# Swapping side chains on a minibinder for ClpS

A phenylalanine stands out on one helix of ClpS, a broad aromatic ring with a glutamine and a leucine on neighboring turns. It belongs to the helical site considered here, on the ATP-dependent Clp protease adapter protein ClpS from Chloroflexota. The binder was a 72-residue minibinder.

Target sequence: MSASDVWHETDTGRETGTDFDEAIEPRVKVFIHNDDVTPYDFVVIILQRFFGLNLLQAEHVTYIAHVSGRAYVTTLPKSEAEKRVGQAHFAAGLEGYPLTFTIEPE

Starting binder: SEEELARLRQLPAEELAAVLVGMQLERNPAMDEASVRRLQAQFRRQAEENPEGFYIIADFMLERELERRARQ

Structure prediction before any mutation:
């Protein structure tokens, strides 16, 4: 285990499940998808606020989505991922942006 | 104004939802009555089904509003 494995925990306080509240769940990958409408700075804020990425991580993910069409965001227990994706979609919808996240099995 | 936003964050969910709808209407005054009612219903549903998630969304919107005002 390298020092980099614990780095995310100290930056945001949110990371994929070392301790589940009630039960062990299957883990899922969250992806963000590029669109030509949503501003870069809004995407960065969404990634930080709803997925716990720090600024550098959020900017990297945003750039990869822009150049590749989609980008890996994080891996979370399934129920947590569904909750955060729903929150992000709702927030983007309030601004009128078509920003989309998807969930895939780990 | 940040002090006012902090006070707003402590409102009961229904009162806070009304404030958030008002903020959206200020940003889009052409929003028709049906769209306003849909937004109210969305906030009401969130507050009832997932109060923690409702306050996360509300906090995000209030922070965005503070940033917007600071840029004017």
């Amino acid at each position: 285990m390298s020092a980099s494995d614990v780095w995310h925990e100290t930056d945001t306080g949110r990371e994929t499940g070392t301790d589940f509240d009630e039960a062990i769940e299957p883990r899922v990958k969250v992806f963000i998808h590029n669109d030509d409408v949503t501003p870069y700075d809004f995407v960065v804020i969404i990634l930080q606020r709803f997925f716990g990425l720090n600024l550098l991580q959020a900017e990297h993910v945003t750039y990869i989505a822009h150049v590749s069409g989609r980008a890996y965001v994080t891996t979370l227990p399934k129920s947590e991922a569904e909750k955060r994706v729903g929150q992000a979609h709702f927030a983007a919808g309030l601004e009128g942006y078509p920003l989309t996240f998807t969930i895939e099995p780990e | 104004s940040e002090e006012e936003l902090a006070r707003l964050r402590q409102l009961p969910a229904e009162e806070l939802a009304a404030v958030l709808v008002g903020m959206q209407l200020e940003r889009n005054p052409a929003m028709d009555e049906a769209s306003v009612r849909r937004l109210q219903a969305q906030f009401r549903r969130q507050a009832e089904e997932n109060p923690e998630g409702f306050y996360i969304i509300a906090d995000f919107m209030l922070e965005r509003e503070l940033e917007r005002r600071a840029r004017q």

That phenylalanine is the target's F90. Every structure and every effect on binding below was computed by a model, and none was measured. The starting binder could not be placed on the target with confidence. Each variant was compared with the baseline, the best design up to that point.

## Q42→R

Q42→R, on the binder's helix 3, came out ahead in the prediction. The glutamine had no reliable placement against the target, whereas the arginine lay against the target's F90. Its long side chain may have suited the aromatic face. This variant became the baseline.

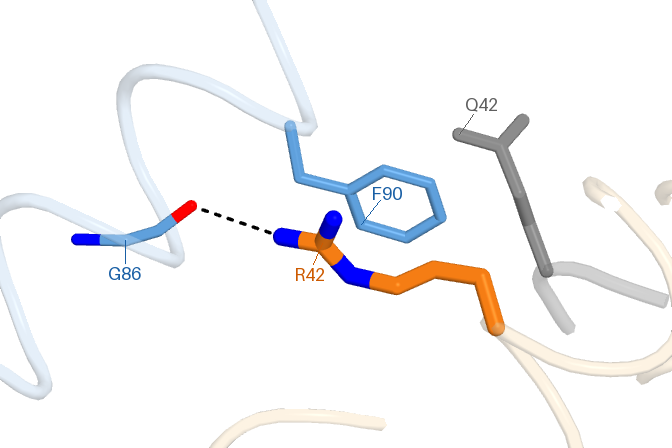
Q42→R beside the target's G86 and F90, with the old side chain in gray, the new one in orange and target residues in blue. Only one of the repeated predictions is pictured each time, with dashes for its possible hydrogen bonds; the text goes by what most predictions agree on, which may be fewer bonds.

## I56→L/E63→D

The helix 4 pair I56→L/E63→D was predicted to boost binding greatly. Leucine packed against the target's F50, as isoleucine had. The shorter aspartate kept the salt bridge to the target's R49 and also packed against it. A closer fit along this edge may explain the gain, but neither swap could be credited alone. Both were kept.

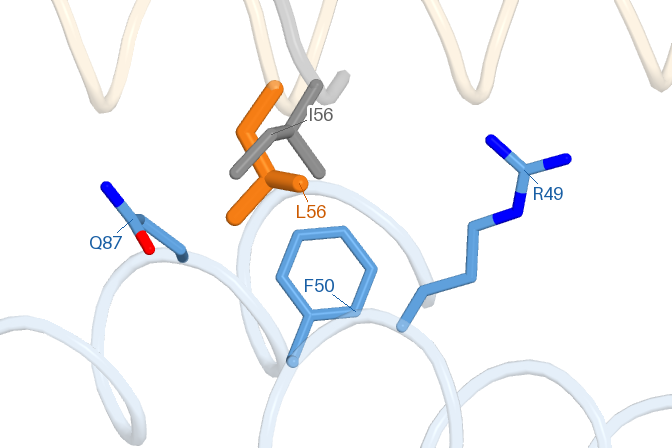
I56→L with the target's R49, F50 and Q87.

## L56→F

L56→F fell far behind in the prediction. Leucine had rested on the target's F50, and phenylalanine reached R49 as well. The added contact brought no benefit, possibly because the rigid ring was too bulky for this spot. The baseline kept its leucine.

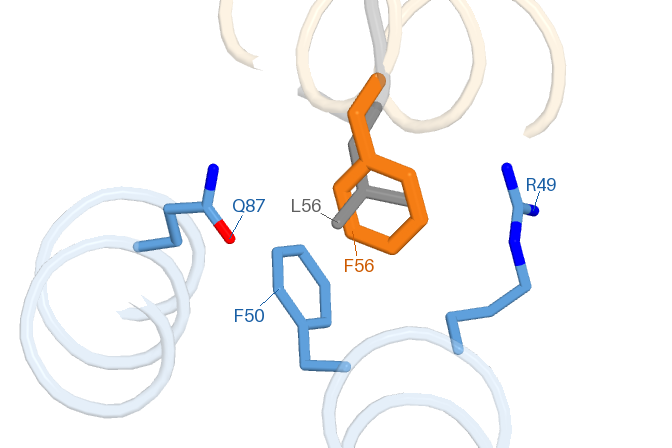
L56→F near the target's R49, F50 and Q87.

## L56→F/E67→Q

L56→F/E67→Q was strongly disfavored by the calculation. The ring again met the target's R49 and F50. Farther along helix 4, E67 had made no lasting contact, and its neutral replacement only grazed the target's I45. Since L56→F had done similar damage alone, it was the likely cause. Neither swap was retained.

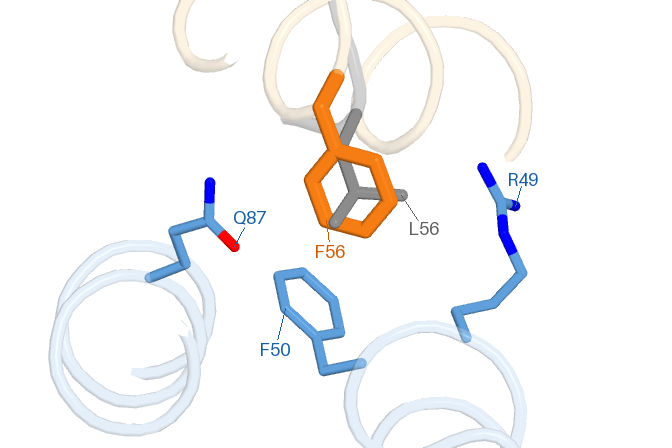
L56→F, from the variant with E67→Q, beside the target's R49, F50 and Q87.

## N50→D

N50→D, in a binder loop, was expected to give a stronger binder. Asparagine had only brushed the target's K83 and Q87. Aspartate packed against K83 and formed a hydrogen bond with Q87. A carboxylate is a good acceptor, and its charge plausibly suited the nearby lysine. The swap joined the baseline.

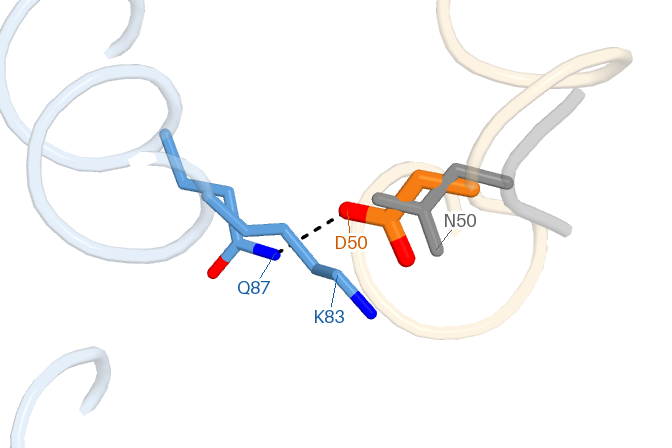
N50→D with the target's K83 and Q87.

## R27→E/L56→F

R27→E/L56→F was predicted to be very harmful. On helix 2, R27 had made a hydrogen bond to the backbone of the target's L94 and a salt bridge with E95, while L56 had packed on F50. The variant lost any confident placement. A glutamate facing E95 might be repelled, but L56→F was already damaging, so the cost of the charge reversal remained unknown. Both swaps were dropped.

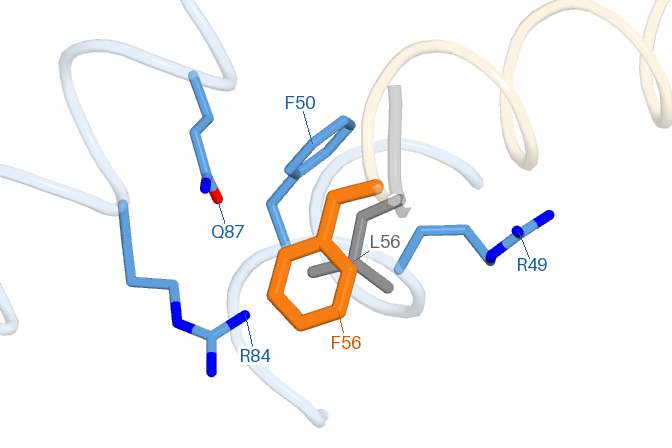
L56→F, from the variant with R27→E, with the target's R49, F50, R84 and Q87.

## F60→E

The calculation heavily disfavored F60→E on helix 4. The phenylalanine had nestled among the target's F42, I45, I46, F50 and A91. Glutamate gave up that hydrophobic patch, packed against R49 instead and brought its negative charge close to E95. Lost nonpolar packing and charge repulsion probably both contributed. F60 stayed.

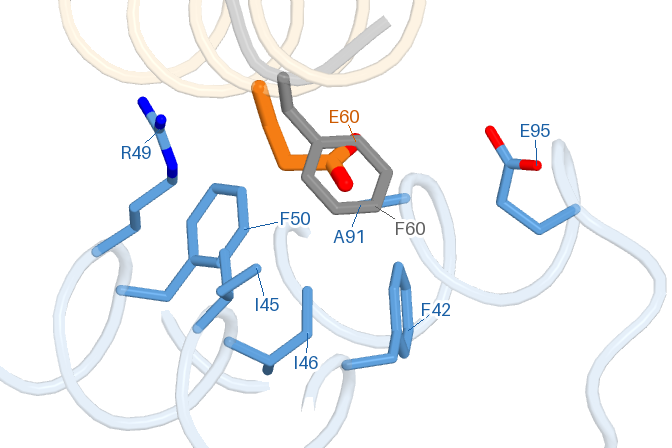
F60→E among the target's F42, I45, I46, R49, F50, A91 and E95.

## L39→A/D50→L

L39→A/D50→L was expected to be a much weaker binder. L39, on helix 3, had packed against the target's F90, and D50 had engaged K83 and Q87. Neither replacement held a contact, and the binder shifted. Its E14 now met Q87 and F90, while the links from Q24 to the L94 backbone, R27 to E95 and R42 to F90 disappeared. Either swap could have unsettled the pose, and both were discarded.

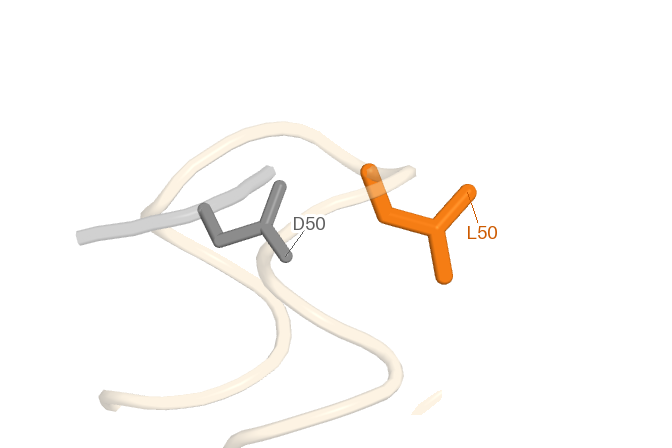
D50→L, with the old binder laid onto the new pose and no target residue near enough to draw.

## R27→M/R42→N

R27→M/R42→N came out about level in the prediction. Methionine could not reproduce the arginine's polar bonds and only skimmed the target's L94 and E95. Asparagine still packed on F90, although the binder's D50 lost its packing on K83. Neither arginine seemed indispensable at this stage, unless the swaps offset each other. The baseline was unchanged.

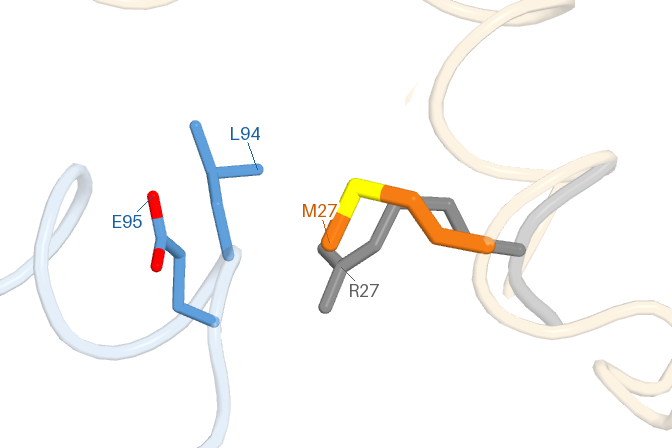
R27→M beside the target's L94 and E95.

## F60→I

F60→I was predicted to diminish binding sharply. Isoleucine packed against the target's I45, R49 and F50 but missed F42, I46 and A91. The binder's R64 traded its salt bridge with E95 for one with D41 and a hydrogen bond to Y97, and the binder's E67 came close to the like-charged D41. Hydrophobicity alone was apparently insufficient, and the patch seemed to need the breadth of the ring. The swap was set aside.

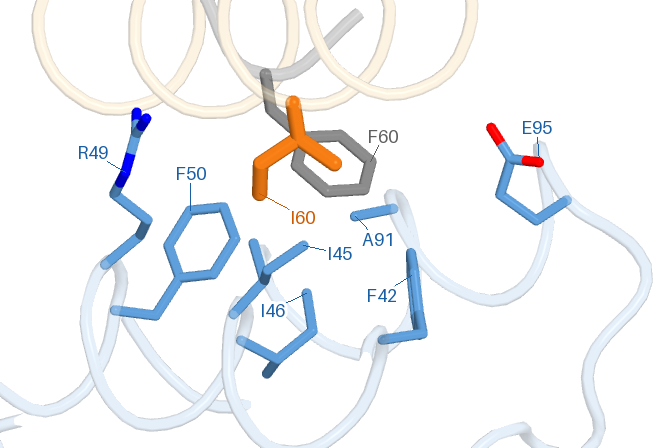
F60→I among the target's F42, I45, I46, R49, F50, A91 and E95.

## M61→A/R64→M

The calculation favored M61→A/R64→M, both on helix 4. M61 had packed against the target's L94, which alanine hardly reached. M64 kept the arginine's packing on F42 and lay against E95 without the salt bridge. The binder's L39 also lost contact with F90. These contacts did not readily explain the gain, and the two swaps were never separated. Both entered the baseline.

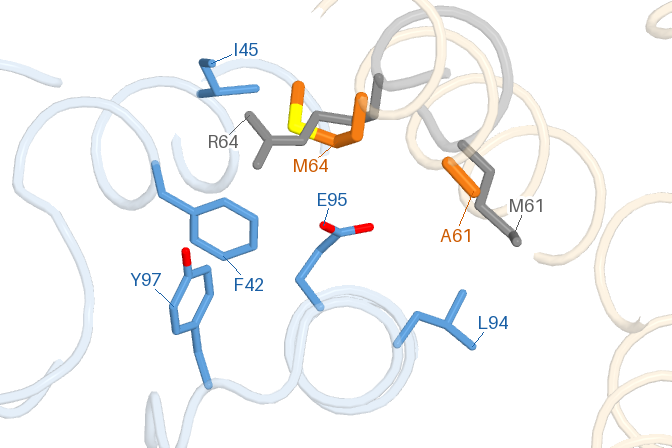
R64→M and M61→A with the target's F42, I45, L94, E95 and Y97.

## Q10→R/R27→Q

Q10→R/R27→Q left predicted binding essentially unchanged. Position 10, on helix 1, made no lasting target contact with either side chain. Q27 lost the arginine's bonds to the target's L94 backbone and E95. Those bonds may have been worth little, as is common where water competes for polar groups. The variant was not adopted.

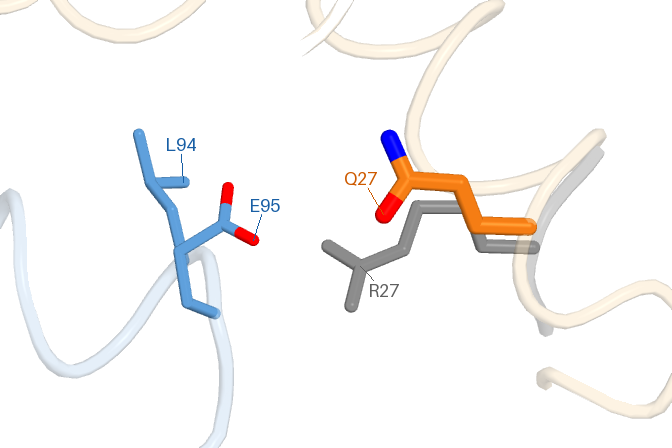
R27→Q, from the variant with Q10→R, near the target's L94 and E95.

## Q24→M/M64→H

Q24→M/M64→H came out behind in the prediction. On helix 2, methionine preserved the packing on the target's L94 but lacked glutamine's hydrogen bond to its backbone. The binder's R27 lost its bond to that backbone too. H64 packed on F42 and E95 as methionine had, and the binder's D63 gained packing on R49. The lost hydrogen bonds may have mattered, though a poorer fit of histidine was equally possible. Neither swap was kept.

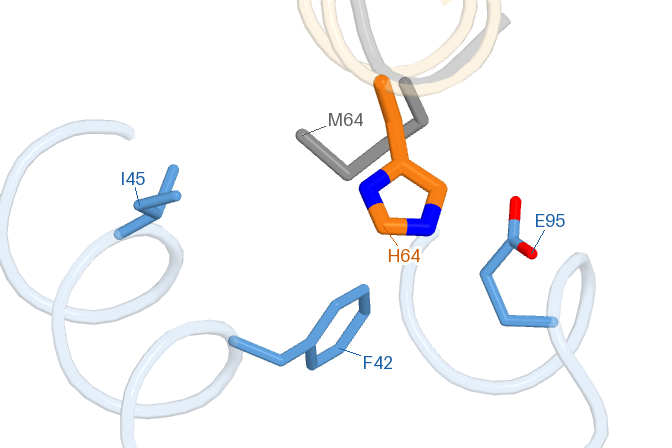
M64→H with the target's F42, I45 and E95.

## F43→I

F43→I, on helix 3, was expected to make a weaker binder. The ring had spanned the target's F90 and L94, whereas isoleucine reached only F90. New packing of the binder's I57 on A91 and F60 on R49 did not compensate, which suggested that covering L94 mattered. F43 remained.

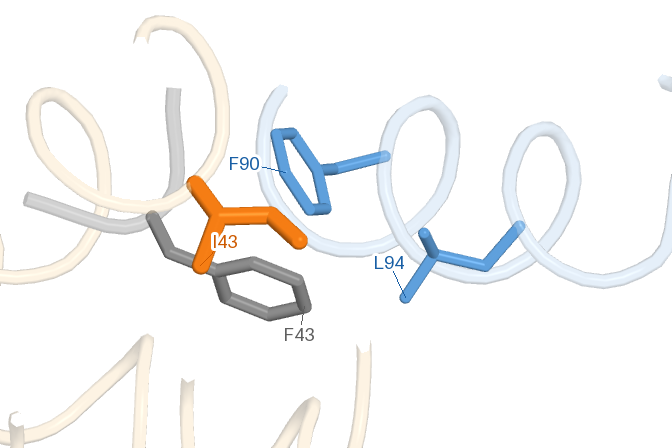
F43→I beside the target's F90 and L94.

## Q46→K

Q46→K was predicted to be harmless, with no real gain. Both side chains packed against the target's F90 from helix 3. The contact probably relied on their methylene groups more than on the group at the tip. The baseline retained glutamine.

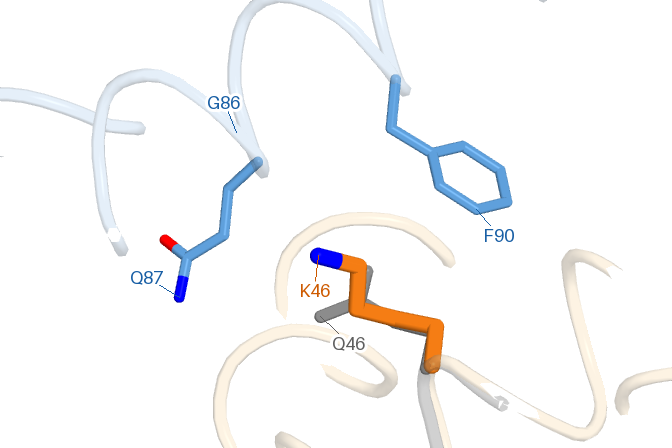
Q46→K with the target's G86, Q87 and F90.

## R27→Q/L66→A

The calculation was indifferent to R27→Q/L66→A. Glutamine again gave up the bonds to the target's L94 backbone and E95, and position 66 on helix 4 had no persistent contact before or after. This strengthened the inference that R27 was dispensable. The baseline stood.

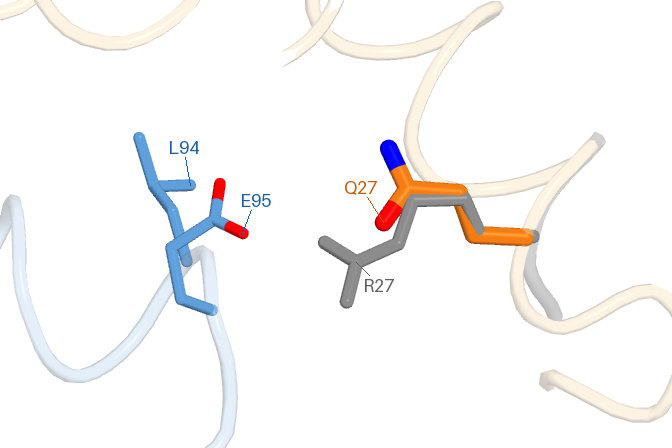
R27→Q, from the variant with L66→A, near the target's L94 and E95.

## Y55→R

Y55→R, on helix 4, was predicted to diminish binding severely. Neither residue held a contact with the target. Elsewhere, the binder's F54 gained packing on F90 and its D50 lost packing on K83. Direct contacts did not account for so large a loss, but the tyrosine may have supported the binder's own fold. The swap was rejected.

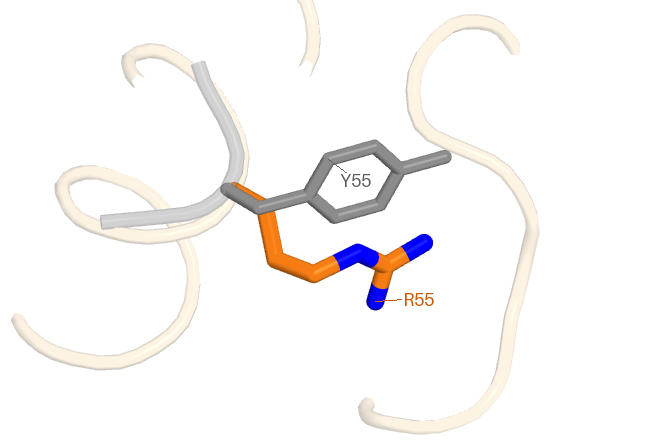
Y55→R, with no target residue close enough to be drawn.

## The final design

The best design carried Q42→R/N50→D/I56→L/M61→A/E63→D/R64→M. It came out far ahead of the start in the prediction, and its interface was modelled with confidence.

Final binder: SEEELARLRQLPAEELAAVLVGMQLERNPAMDEASVRRLQARFRRQAEEDPEGFYLIADFALDMELERRARQ

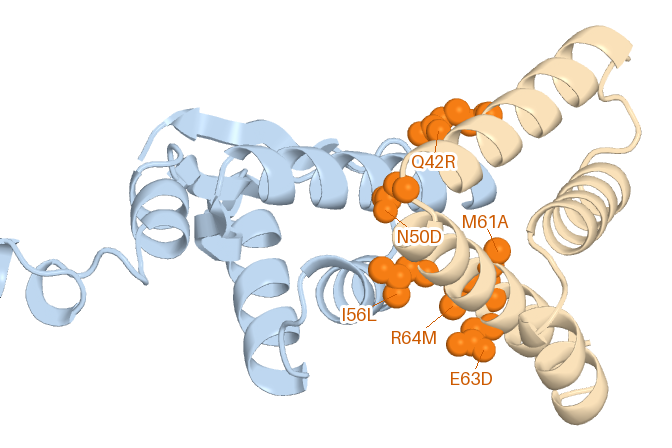
The whole final complex, with the target in pale blue, the binder in pale orange and side chains that differ from the start as orange spheres.

## What this target wants from a binder

The predictions favored a hydrophobic center with broad rings in particular places: binder F60 across the target's F42, I45, I46, F50 and A91, and binder F43 across F90 and L94. Beside the target's F50, they preferred leucine to phenylalanine at binder position 56. The binder's I57 and M64 extended this packing, while its positions 42 and 46 accepted polar side chains lying against F90.

At the rim, the favored design placed binder D50 by the target's K83 and Q87, and D59 and D63 in salt bridges with R49. Binder Q24 bonded to the L94 backbone and R68 paired with E95, though neither contribution was isolated. R27 tolerated neutral replacements.

The predictions argued against isoleucine at binder position 43 or 60, an acid at 60 and a bulky ring at 56. They also disfavored removing L39 and D50 together, and replacing Y55 with arginine, even though that tyrosine had no steady contact with the target.